Reading an antibody interface with a RelE/ParE toxin

A glutamate projects from a helix of our target, a bacterial RelE/ParE family toxin of a type II toxin-antitoxin system, and meets two arginines of an antibody Fv. All structures and binding effects here are computed, not measured, and may be mistaken.

Target: MKPVHFVGSSREDLRELPESVQETSGFQLFKVQQGKEPDDWKPMPTVGAGVQEIRVREASGAYRVFYVAKFQEAVYVLHVFEKRSQKTA

Starting design: VH: EVQLVESGGGLVQPGGSLRLSCAASGFDISNRNMHWVRQAPGKGLEWVAYIDTSSGSTDYADSVKGRFTISADTSKNTAYLQMNSLRAEDTAVYYCARLVFVIGVDLFLFKMYWGQGTLVTVSS VL: DIQMTQSPSSLSASVGDRVTITCRASQDIYNALAWYQQKPGKAPKLLIYSADKLESGVPSRFSGSGSGTDFTLTISSLQPEDFATYYCQQVLKNPLTFGQGTKVEIK

The two are predicted to dock like this:
């Protein structure tokens, strides 16, 4: 199982989100650590080679976790944010 | 508060069937890991089944594969364990449990929450 | 499957004693280890999660340590209410597995 490494402010950004979003994101990243796919994801080649996006939707809003899992040593969490366009609907 | 309440236990004959329910309150079981764990009288704890409620993916202990089915109804906030072809060795208290993953300071935190259990007795 | 081996299977100790219980995983489980207390007729009660984090409401005399494959639960000053069976559990991957249990008896 690969460890998770948080890049830049991604750890702090995730911790500032609602606890339910942290739980859901944590479970999805845990699946990636085991070599499994998240439940709702897509590739993000415009961000970088091998970059993928976990998509999390809850009552509080829509959230995204960008990560790379292609490296042998770790899963890298690159960016975490709320997608505000869905929130304002 | 967060609660898991099991129900549906009872006395059943070998070869019979029984469905256990795990009613959750204080949280939504959507996108959660739900588990069943059992404990035979005077024995240790044995994991039984798992469901990822978001994908519907399941996993089972070898001792129950093909006989037990875990499921969830997110609209009722309830997980189920369907037990078929019951045997005397299935006699146990059955606990519903939820595994939580939370971001800590340096790494993920892993925390399991348990219900109070429901007794299943398989006897002639 | 990840096997969890607890030691000892039972022990007797006096009130005020320091008690240690060990748990060994058959492979690296990082910090994905929980400790439980169970009294007869009751559900397991979480004491320690993530190897060394004390659960809310659990007395500070309980502590956990270790990572990887070797883990320890410590009760720094045993109290009469600590008579129970203690279990370790790995939560890294299915099948989730438990130690055999350690029965603690108060002299």
């Amino acid at each position: 199982m690969k460890p998770v490494h948080f890049v830049g402010s991604s750890r702090e950004d995730l911790r500032e989100l609602p606890e339910s979003v942290q739980e859901t994101s944590g479970f999805q990243l845990f699946k990636v650590q085991q070599g499994k796919e998240p439940d709702d994801w897509k590739p993000m080649p415009t961000v970088g080679a091998g970059v993928q996006e976990i998509r999390v939707r809850e009552a509080s809003g829509a959230y995204r976790v960008f990560y790379v899992a292609k490296f042998q040593e770790a899963v890298y969490v690159l960016h975490v944010f709320e997608k505000r366009s869905q929130k304002t609907a | 508060e967060v609660q898991l309440v099991e129900s549906g236990g009872g006395l059943v004959q070998p070869g019979g069937s029984l469905r256990l329910s795990c009613a959750a309150s204080g949280f939504d079981i959507s996108n959660r890991n739900m588990h069943w764990v059992r404990q035979a009288p005077g024995k240790g704890l044995e994991w039984v089944a798992y469901i990822d409620t978001s994908s519907g993916s399941t996993d089972y202990a070898d001792s129950v594969k093909g006989r037990f089915t875990i499921s969830a109804d997110t609209s009722k906030n309830t997980a189920y364990l369907q037990m078929n072809s019951l045997r005397a060795e299935d006699t146990a208290v059955y606990y519903c449990a939820r595994l939580v993953f939370v971001i800590g300071v340096d790494l993920f935190l892993f925390k399991m929450y348990w219900g109070q259990g429901t007794l299943v007795t398989v006897s002639s | 499957d990840i096997q969890m081996t607890q030691s000892p299977s039972s022990l007797s100790a006096s009130v005020g004693d320091r008690v240690t219980i060990t748990c060994r995983a058959s492979q690296d489980i990082y910090n994905a280890l929980a400790w439980y207390q169970q009294k007869p007729g009751k559900a397991p009660k979480l004491l320690i999660y993530s190897a060394d984090k004390l659960e809310s409401g659990v007395p500070s005399r309980f502590s956990g340590s270790g990572s990887g494959t070797d883990f320890t639960l410590t009760i720094s000053s045993l109290q009469p209410e600590d008579f129970a069976t203690y279990y370790c559990q790995q939560v890294l991957k299915n099948p989730l597995t438990f130690g055999q249990g350690t029965k603690v008896e108060i002299k």

H: and L: mark the antibody's heavy and light chains, each numbered sequentially; unprefixed residues belong to the target. That glutamate is Glu23, and its partners are H:Arg32 and H:Arg98. Each trial modifies the template, the best design so far.

Would H:Leu107Arg, in CDR-H3, change how the antibody binds? Prediction: yes, it binds much more strongly. The leucine has no steady target contact, and the arginine only grazes Arg11. The pose shifts, however: H:Arg32 gains a hydrogen bond to the Ser20 backbone, and H:Phe108 trades Gly26 for Gln33. The benefit may therefore be indirect, since the arginine's own contact explains little. This becomes the template.

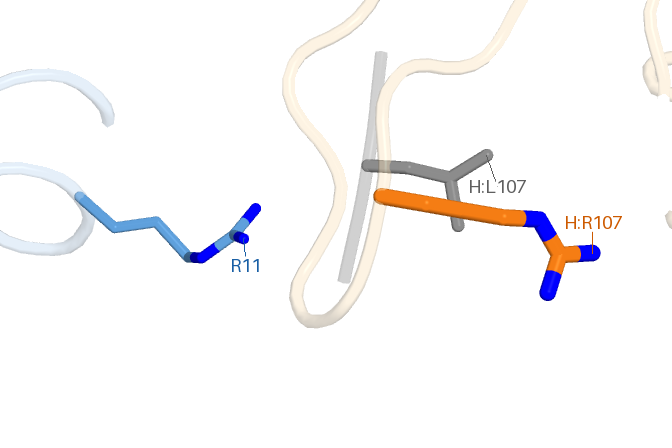
H:Leu107Arg beside Arg11, with the old side chain gray, the new one orange and target residues blue. These views use one predicted model apiece and draw its polar contacts as dashes; the text follows the consensus of the predictions, so the two can differ.

Up, down or flat: what does H:Asp52Asn + H:Ser55Asp in CDR-H2 do to binding? Prediction: down, sharply. In the template, H:Asp52 rests against Phe27 and forms a salt bridge with Lys31, despite lying near Asp39, which H:Ser55 brushes. The variant has no reliable pose. Removing the bridging charge and adding another acid near Asp39 could both hurt.

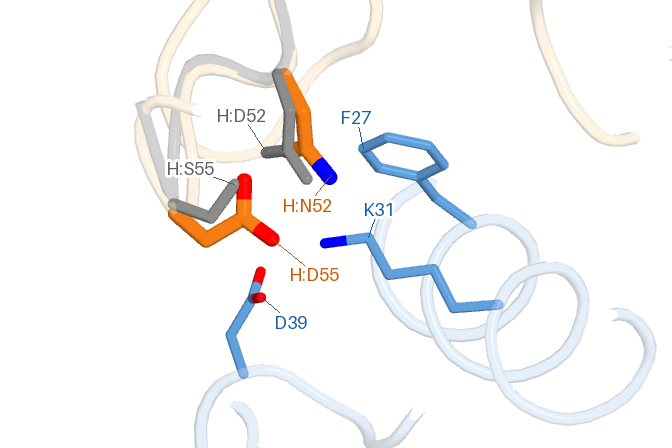
H:Asp52Asn + H:Ser55Asp laid onto the template's pose, with Phe27, Lys31 and Asp39.

And binding after H:Phe101Lys in CDR-H3: up, down or flat? Prediction: far down. The phenylalanine covers Gly26, Phe27 and Phe30, whereas the lysine lies against Glu23 in a different pose. A flexible, charged chain is probably a poor substitute for a ring on this nonpolar face.

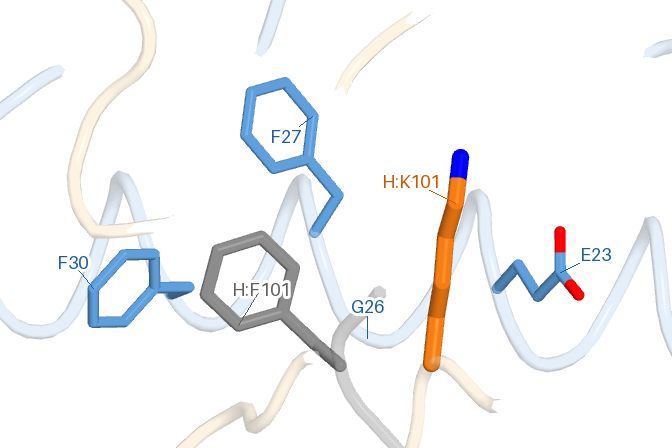
H:Phe101Lys with Glu23, Gly26, Phe27 and Phe30.

Suppose we make H:Ser54Arg + L:Leu92Phe. Is this a poorer binder? Prediction: yes, much poorer. The CDR-H2 serine donates a hydrogen bond to Asp39, and the CDR-L3 leucine touches Met1. No dependable pose emerges for the variant. Arginine could in principle pair with Asp39, but both replacements are bulkier, and either might crowd its site.

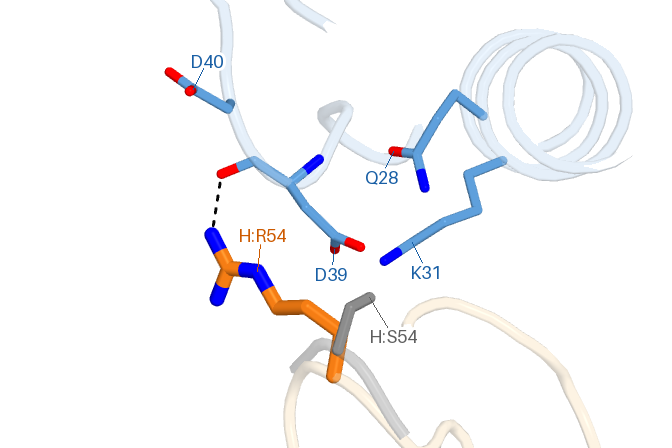
H:Ser54Arg with Gln28, Lys31, Asp39 and Asp40.

Could H:Ile103Asn in CDR-H3 weaken the interaction? Prediction: yes, greatly. The isoleucine nestles among Phe6, Leu14 and Arg15, with a backbone hydrogen bond to Arg15. With asparagine, the model cannot place the antibody confidently. A short polar amide presumably fails to replace that hydrophobic packing.

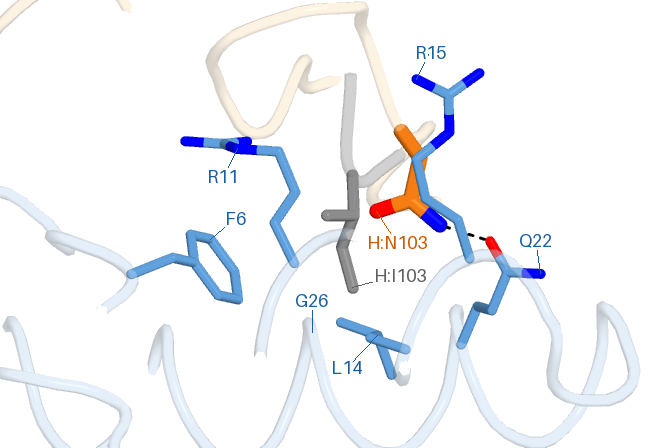
H:Ile103Asn with Phe6, Arg11, Leu14 and Arg15.

Would H:Arg32Asn in CDR-H1 make a difference to binding? Prediction: yes, it becomes far weaker. The arginine forms salt bridges with Glu23 and Glu58 and hydrogen bonds with Thr24 and the Ser20 backbone. The variant's pose is uncertain; asparagine likely lacks both the charge and the reach to sustain this network.

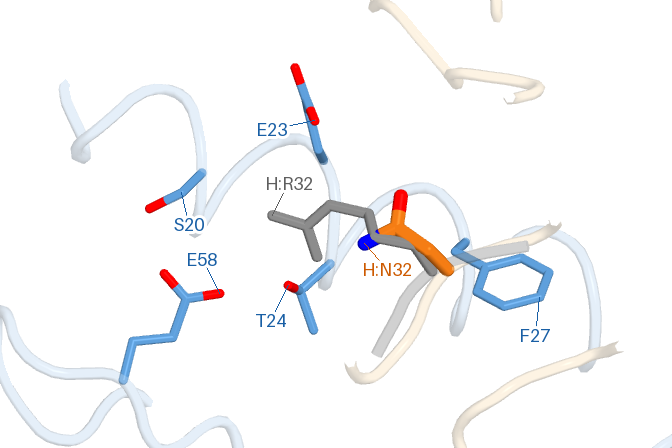
H:Arg32Asn laid onto the template's pose, with Ser20, Glu23, Thr24 and Glu58.

Which way does binding move with H:Val100Asn + H:Arg107Glu, both in CDR-H3? Prediction: steeply down. The valine leans against Glu23, while the arginine lightly touches Arg11. Glutamate might seem a natural partner for Arg11, yet no trustworthy pose results. We cannot tell whether the valine or the arginine is the greater loss.

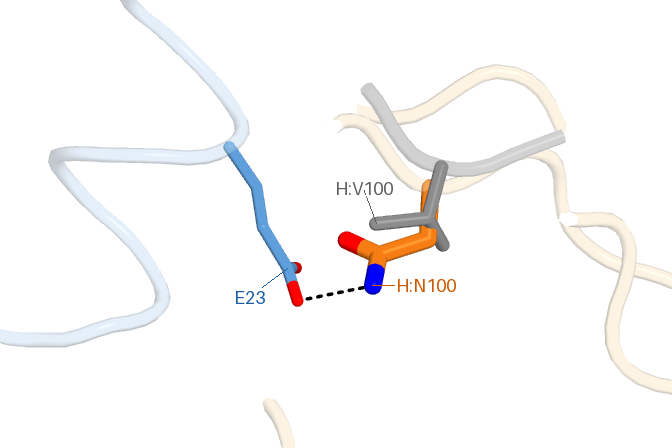
H:Val100Asn beside Glu23.

Up, down or flat for H:Ile103Gln? Prediction: down, by a wide margin. Glutamine is longer than asparagine, but again the pose is unresolved. This suggests that extra reach cannot make an amide suit the surface that isoleucine covers at Phe6, Leu14 and Arg15.

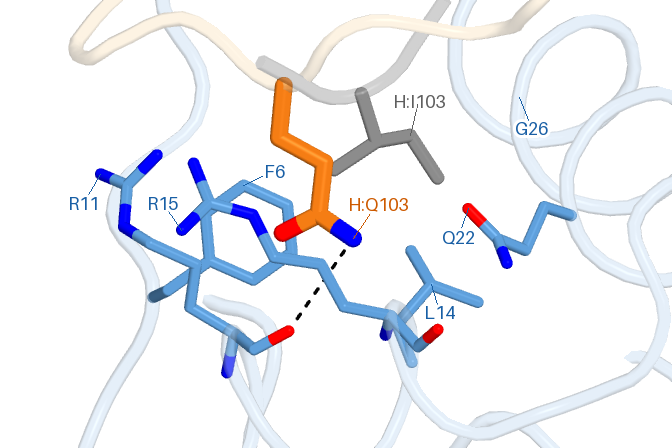
H:Ile103Gln with Phe6, Arg11, Leu14 and Arg15.

Imagine H:Tyr50Trp in CDR-H2. Does the antibody bind less well? Prediction: yes, far less well. The tyrosine only skims Phe27, and the tryptophan variant has no convincing placement. So faint a contact does not explain the drop, though the larger ring might disturb neighboring loops.

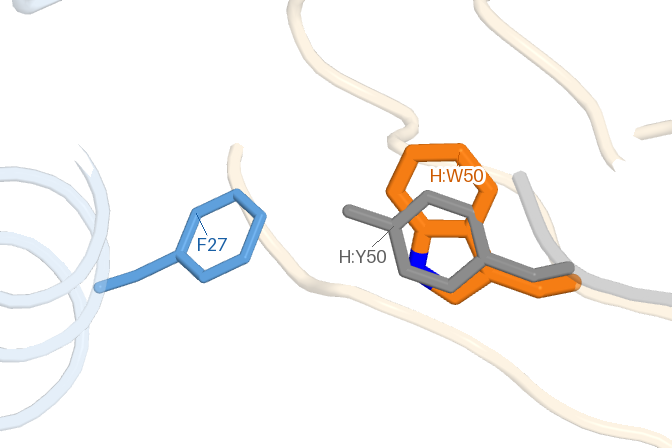
H:Tyr50Trp beside Phe27.

Might H:Ile103Tyr loosen the interaction? Prediction: yes, considerably. Tyrosine reaches Phe6 and Arg11 but gives up isoleucine's contacts with Leu14 and Arg15, including the backbone hydrogen bond. H:Arg32 also loses its bond to Ser20. Shape seems to matter here as well as nonpolar surface.

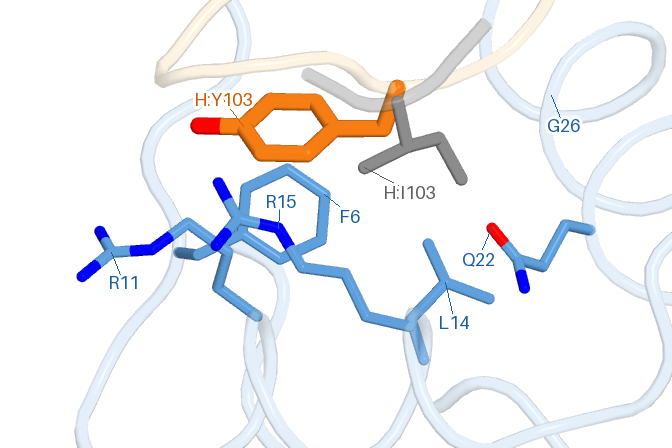
H:Ile103Tyr with Phe6, Arg11, Leu14 and Arg15.

Would H:Ser55Gly + H:Phe108Tyr bind any differently from the template? Prediction: yes, much more weakly. The serine is only marginally in touch with Asp39, but the CDR-H3 phenylalanine sits against Val4, Phe6, Leu29 and Gln33. The variant yields no reliable pose. A hydroxyl may be unwelcome in those largely nonpolar surroundings, or glycine may loosen CDR-H2.

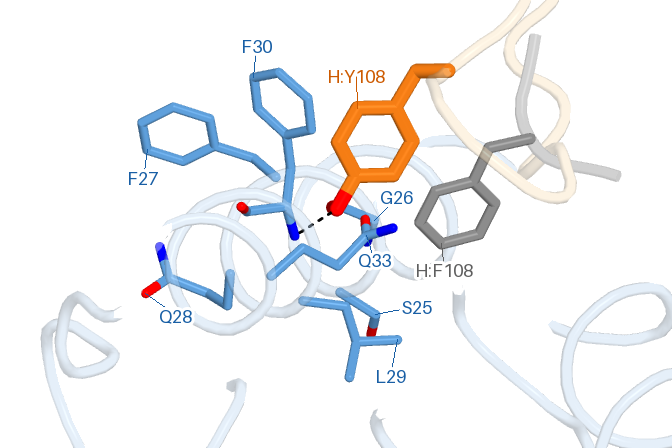
H:Phe108Tyr with Gly26, Leu29, Phe30 and Gln33.

Does H:Asn31Gln in CDR-H1 send binding up, down or nowhere? Prediction: up. Asparagine merely brushes Thr24, Phe27 and Arg57. Glutamine settles against Thr24 and hydrogen-bonds to the Arg57 backbone, so one extra methylene apparently brings the amide within reach. Next door, H:Arg32 adds packing with Glu23 and Thr24, while H:Phe108 exchanges Leu29 for Gly26. We carry this mutation forward.

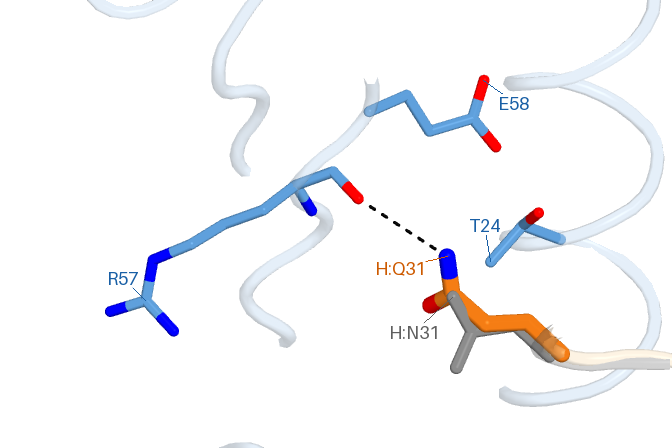
H:Asn31Gln with Thr24, Arg57 and Glu58.

Binding after H:Ile103Leu + L:Ala32Phe: up, down or flat? Prediction: up. Leucine keeps isoleucine's contacts and adds Arg11. In CDR-L1, the alanine has no lasting contact, whereas phenylalanine reaches Met1 and Phe30. H:Phe101 gains Glu23 and H:Phe108 gains Phe6 and Leu14, although H:Phe110 leaves Phe30 and H:Arg32 loses its packing with Thr24. Both mutations plausibly improve hydrophobic coverage, but we cannot divide the credit. Both join the template.

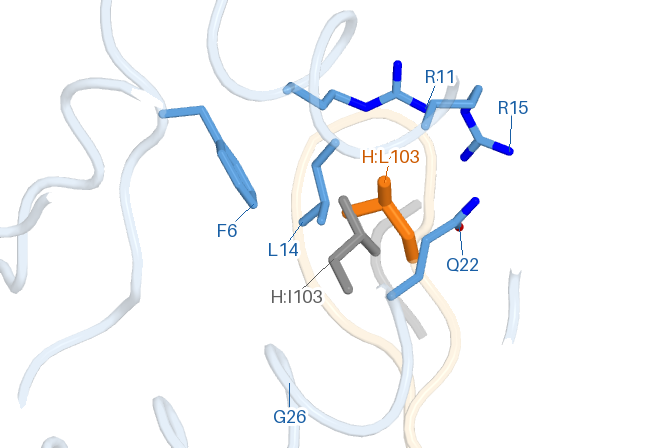
H:Ile103Leu with Phe6, Arg11, Leu14 and Arg15.

Suppose H:Val105Glu + H:Phe108Leu were present in CDR-H3. Would binding suffer? Prediction: yes, it is weaker. Glutamate retains valine's backbone hydrogen bond to Arg11 without forming a salt bridge. Leucine keeps Phe6 and Gly26, loses Leu14, and adds Leu29 and Val4, including a backbone hydrogen bond to the latter. H:Leu99 and H:Phe110 also pick up Phe30. These gains do not account for a decline; the missing ring or the unpaired charge might.

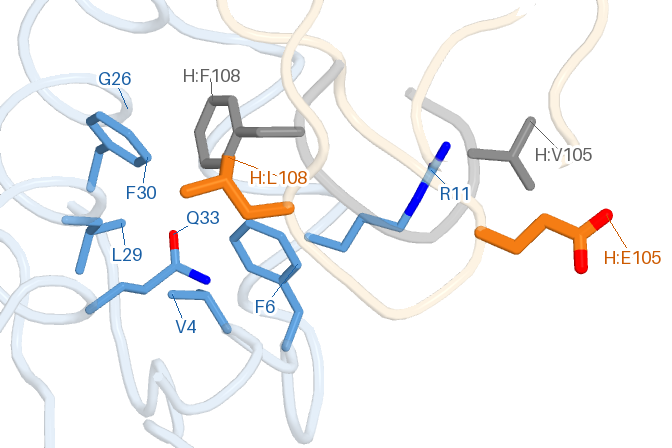
H:Val105Glu + H:Phe108Leu with Val4, Phe6, Arg11, Gly26 and Leu29.

Could H:Leu103Glu + H:Gly104Asn weaken the interaction? Prediction: yes, severely. Glutamate forms salt bridges with Arg11 and Arg15, but loses leucine's packing with Leu14 and Arg15 and its backbone hydrogen bond. Glycine's backbone bonds to both arginines also vanish, leaving asparagine just grazing Arg15. The new charge pairs apparently cannot repay the loss of close fit at this part of CDR-H3.

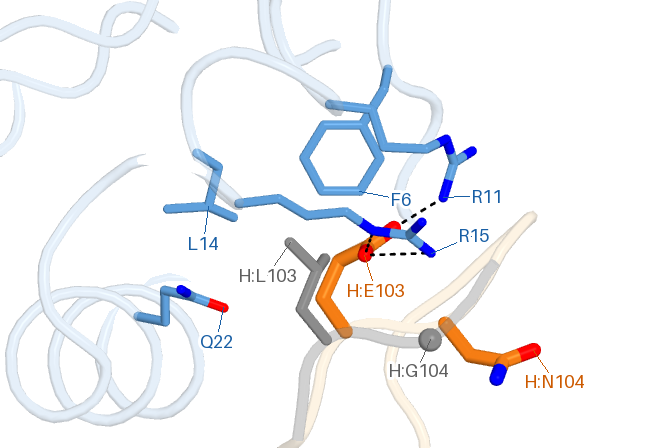
H:Leu103Glu + H:Gly104Asn with Phe6, Arg11, Leu14 and Arg15.

Would H:Leu99Glu in CDR-H3 alter binding? Prediction: yes, it is much weaker. Leucine has only a glancing contact with Glu23, and glutamate has no steady partner. Elsewhere, H:Gln31 swaps its Arg57 bond for contact with Phe27, and H:Phe101 loses Glu23. An acid near Glu23 may be repelled or may unsettle the loop.

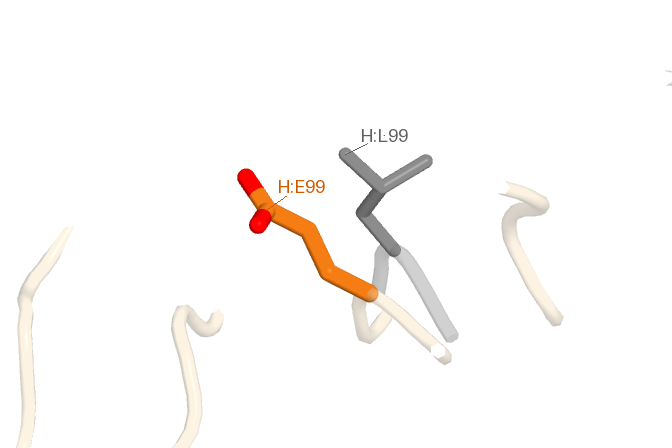
H:Leu99Glu, with no target residue close enough to be drawn.

Up, down or flat: how does H:Gln31Val + H:Phe101Trp affect binding? Prediction: down. Valine cannot make glutamine's side-chain hydrogen bond to Arg57 and only skirts Thr24, Phe27, Gln28 and Asp39. Tryptophan still covers Gly26, Phe27 and Phe30, but loses Glu23. L:Leu92 also drops a backbone hydrogen bond to Gln34. Either mutation could be responsible.

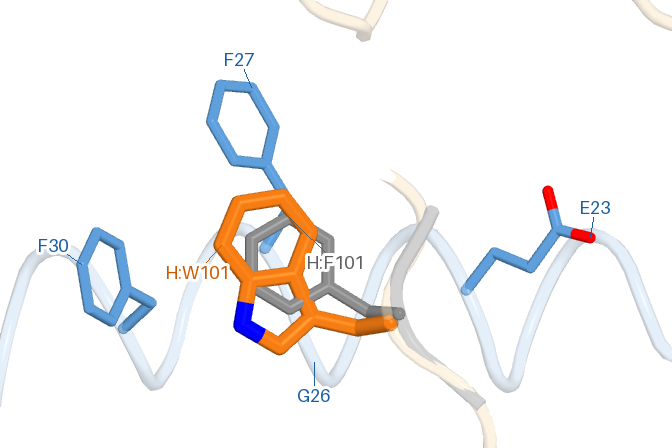
H:Phe101Trp with Glu23, Gly26, Phe27 and Phe30.

And with H:Ser55Ala, is binding up, down or flat? Prediction: essentially flat. Serine brushes Asp39, and alanine brushes Asp39 and Lys31. The hydroxyl seems to contribute little at this edge of the interface, and the template stays unchanged.

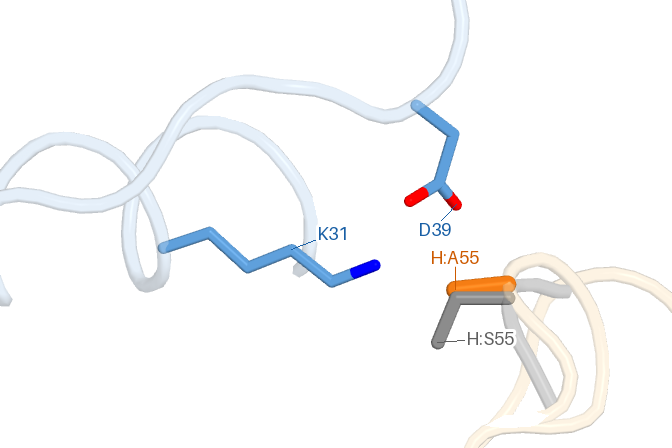
H:Ser55Ala with Lys31 and Asp39.

The best design overall carries H:Asn31Gln + H:Ile103Leu + H:Leu107Arg + L:Ala32Phe. Its modelled interface is confident, and it is predicted to bind far better than the start.

Final design: VH: EVQLVESGGGLVQPGGSLRLSCAASGFDISQRNMHWVRQAPGKGLEWVAYIDTSSGSTDYADSVKGRFTISADTSKNTAYLQMNSLRAEDTAVYYCARLVFVLGVDRFLFKMYWGQGTLVTVSS VL: DIQMTQSPSSLSASVGDRVTITCRASQDIYNFLAWYQQKPGKAPKLLIYSADKLESGVPSRFSGSGSGTDFTLTISSLQPEDFATYYCQQVLKNPLTFGQGTKVEIK

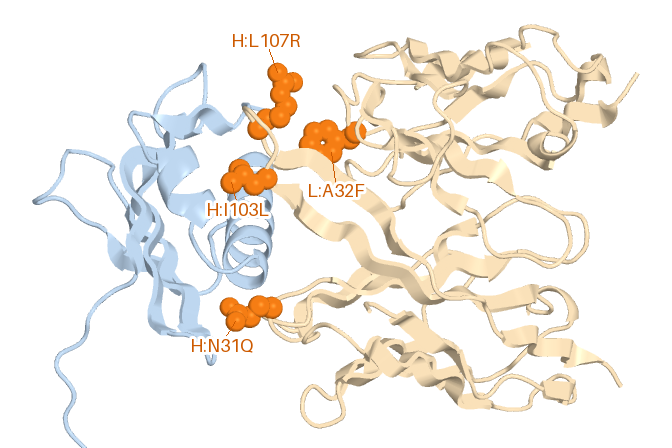
The final complex, with the target pale blue, the antibody pale orange and side chains that differ from the start as orange spheres.

What, then, does this target want? The predictions favor nonpolar side chains that fit closely: leucine or isoleucine at H:103 against Phe6, Leu14 and Arg15, and phenylalanine at H:101 over Gly26, Phe27 and Phe30. The favored design also has H:Phe108 against Phe6 and Leu14, L:Phe32 against Met1 and Phe30, and H:Gly104 offering its backbone to Arg11 and Arg15, though these positions are only tested in paired mutations.

Around that core, the predictions favor H:Arg32 alongside the untested H:Arg98 at Glu23, H:Gln31 reaching the Arg57 backbone, and H:Arg107, whose benefit seems indirect. The design retains H:Asp52 for Lys31 and H:Ser54 for Asp39, while H:55 accepts serine or alanine. The predictions argue against amides or tyrosine at H:103, lysine at H:101, glutamate at H:99 and tryptophan at H:50, and against giving up packing and backbone hydrogen bonds for salt bridges.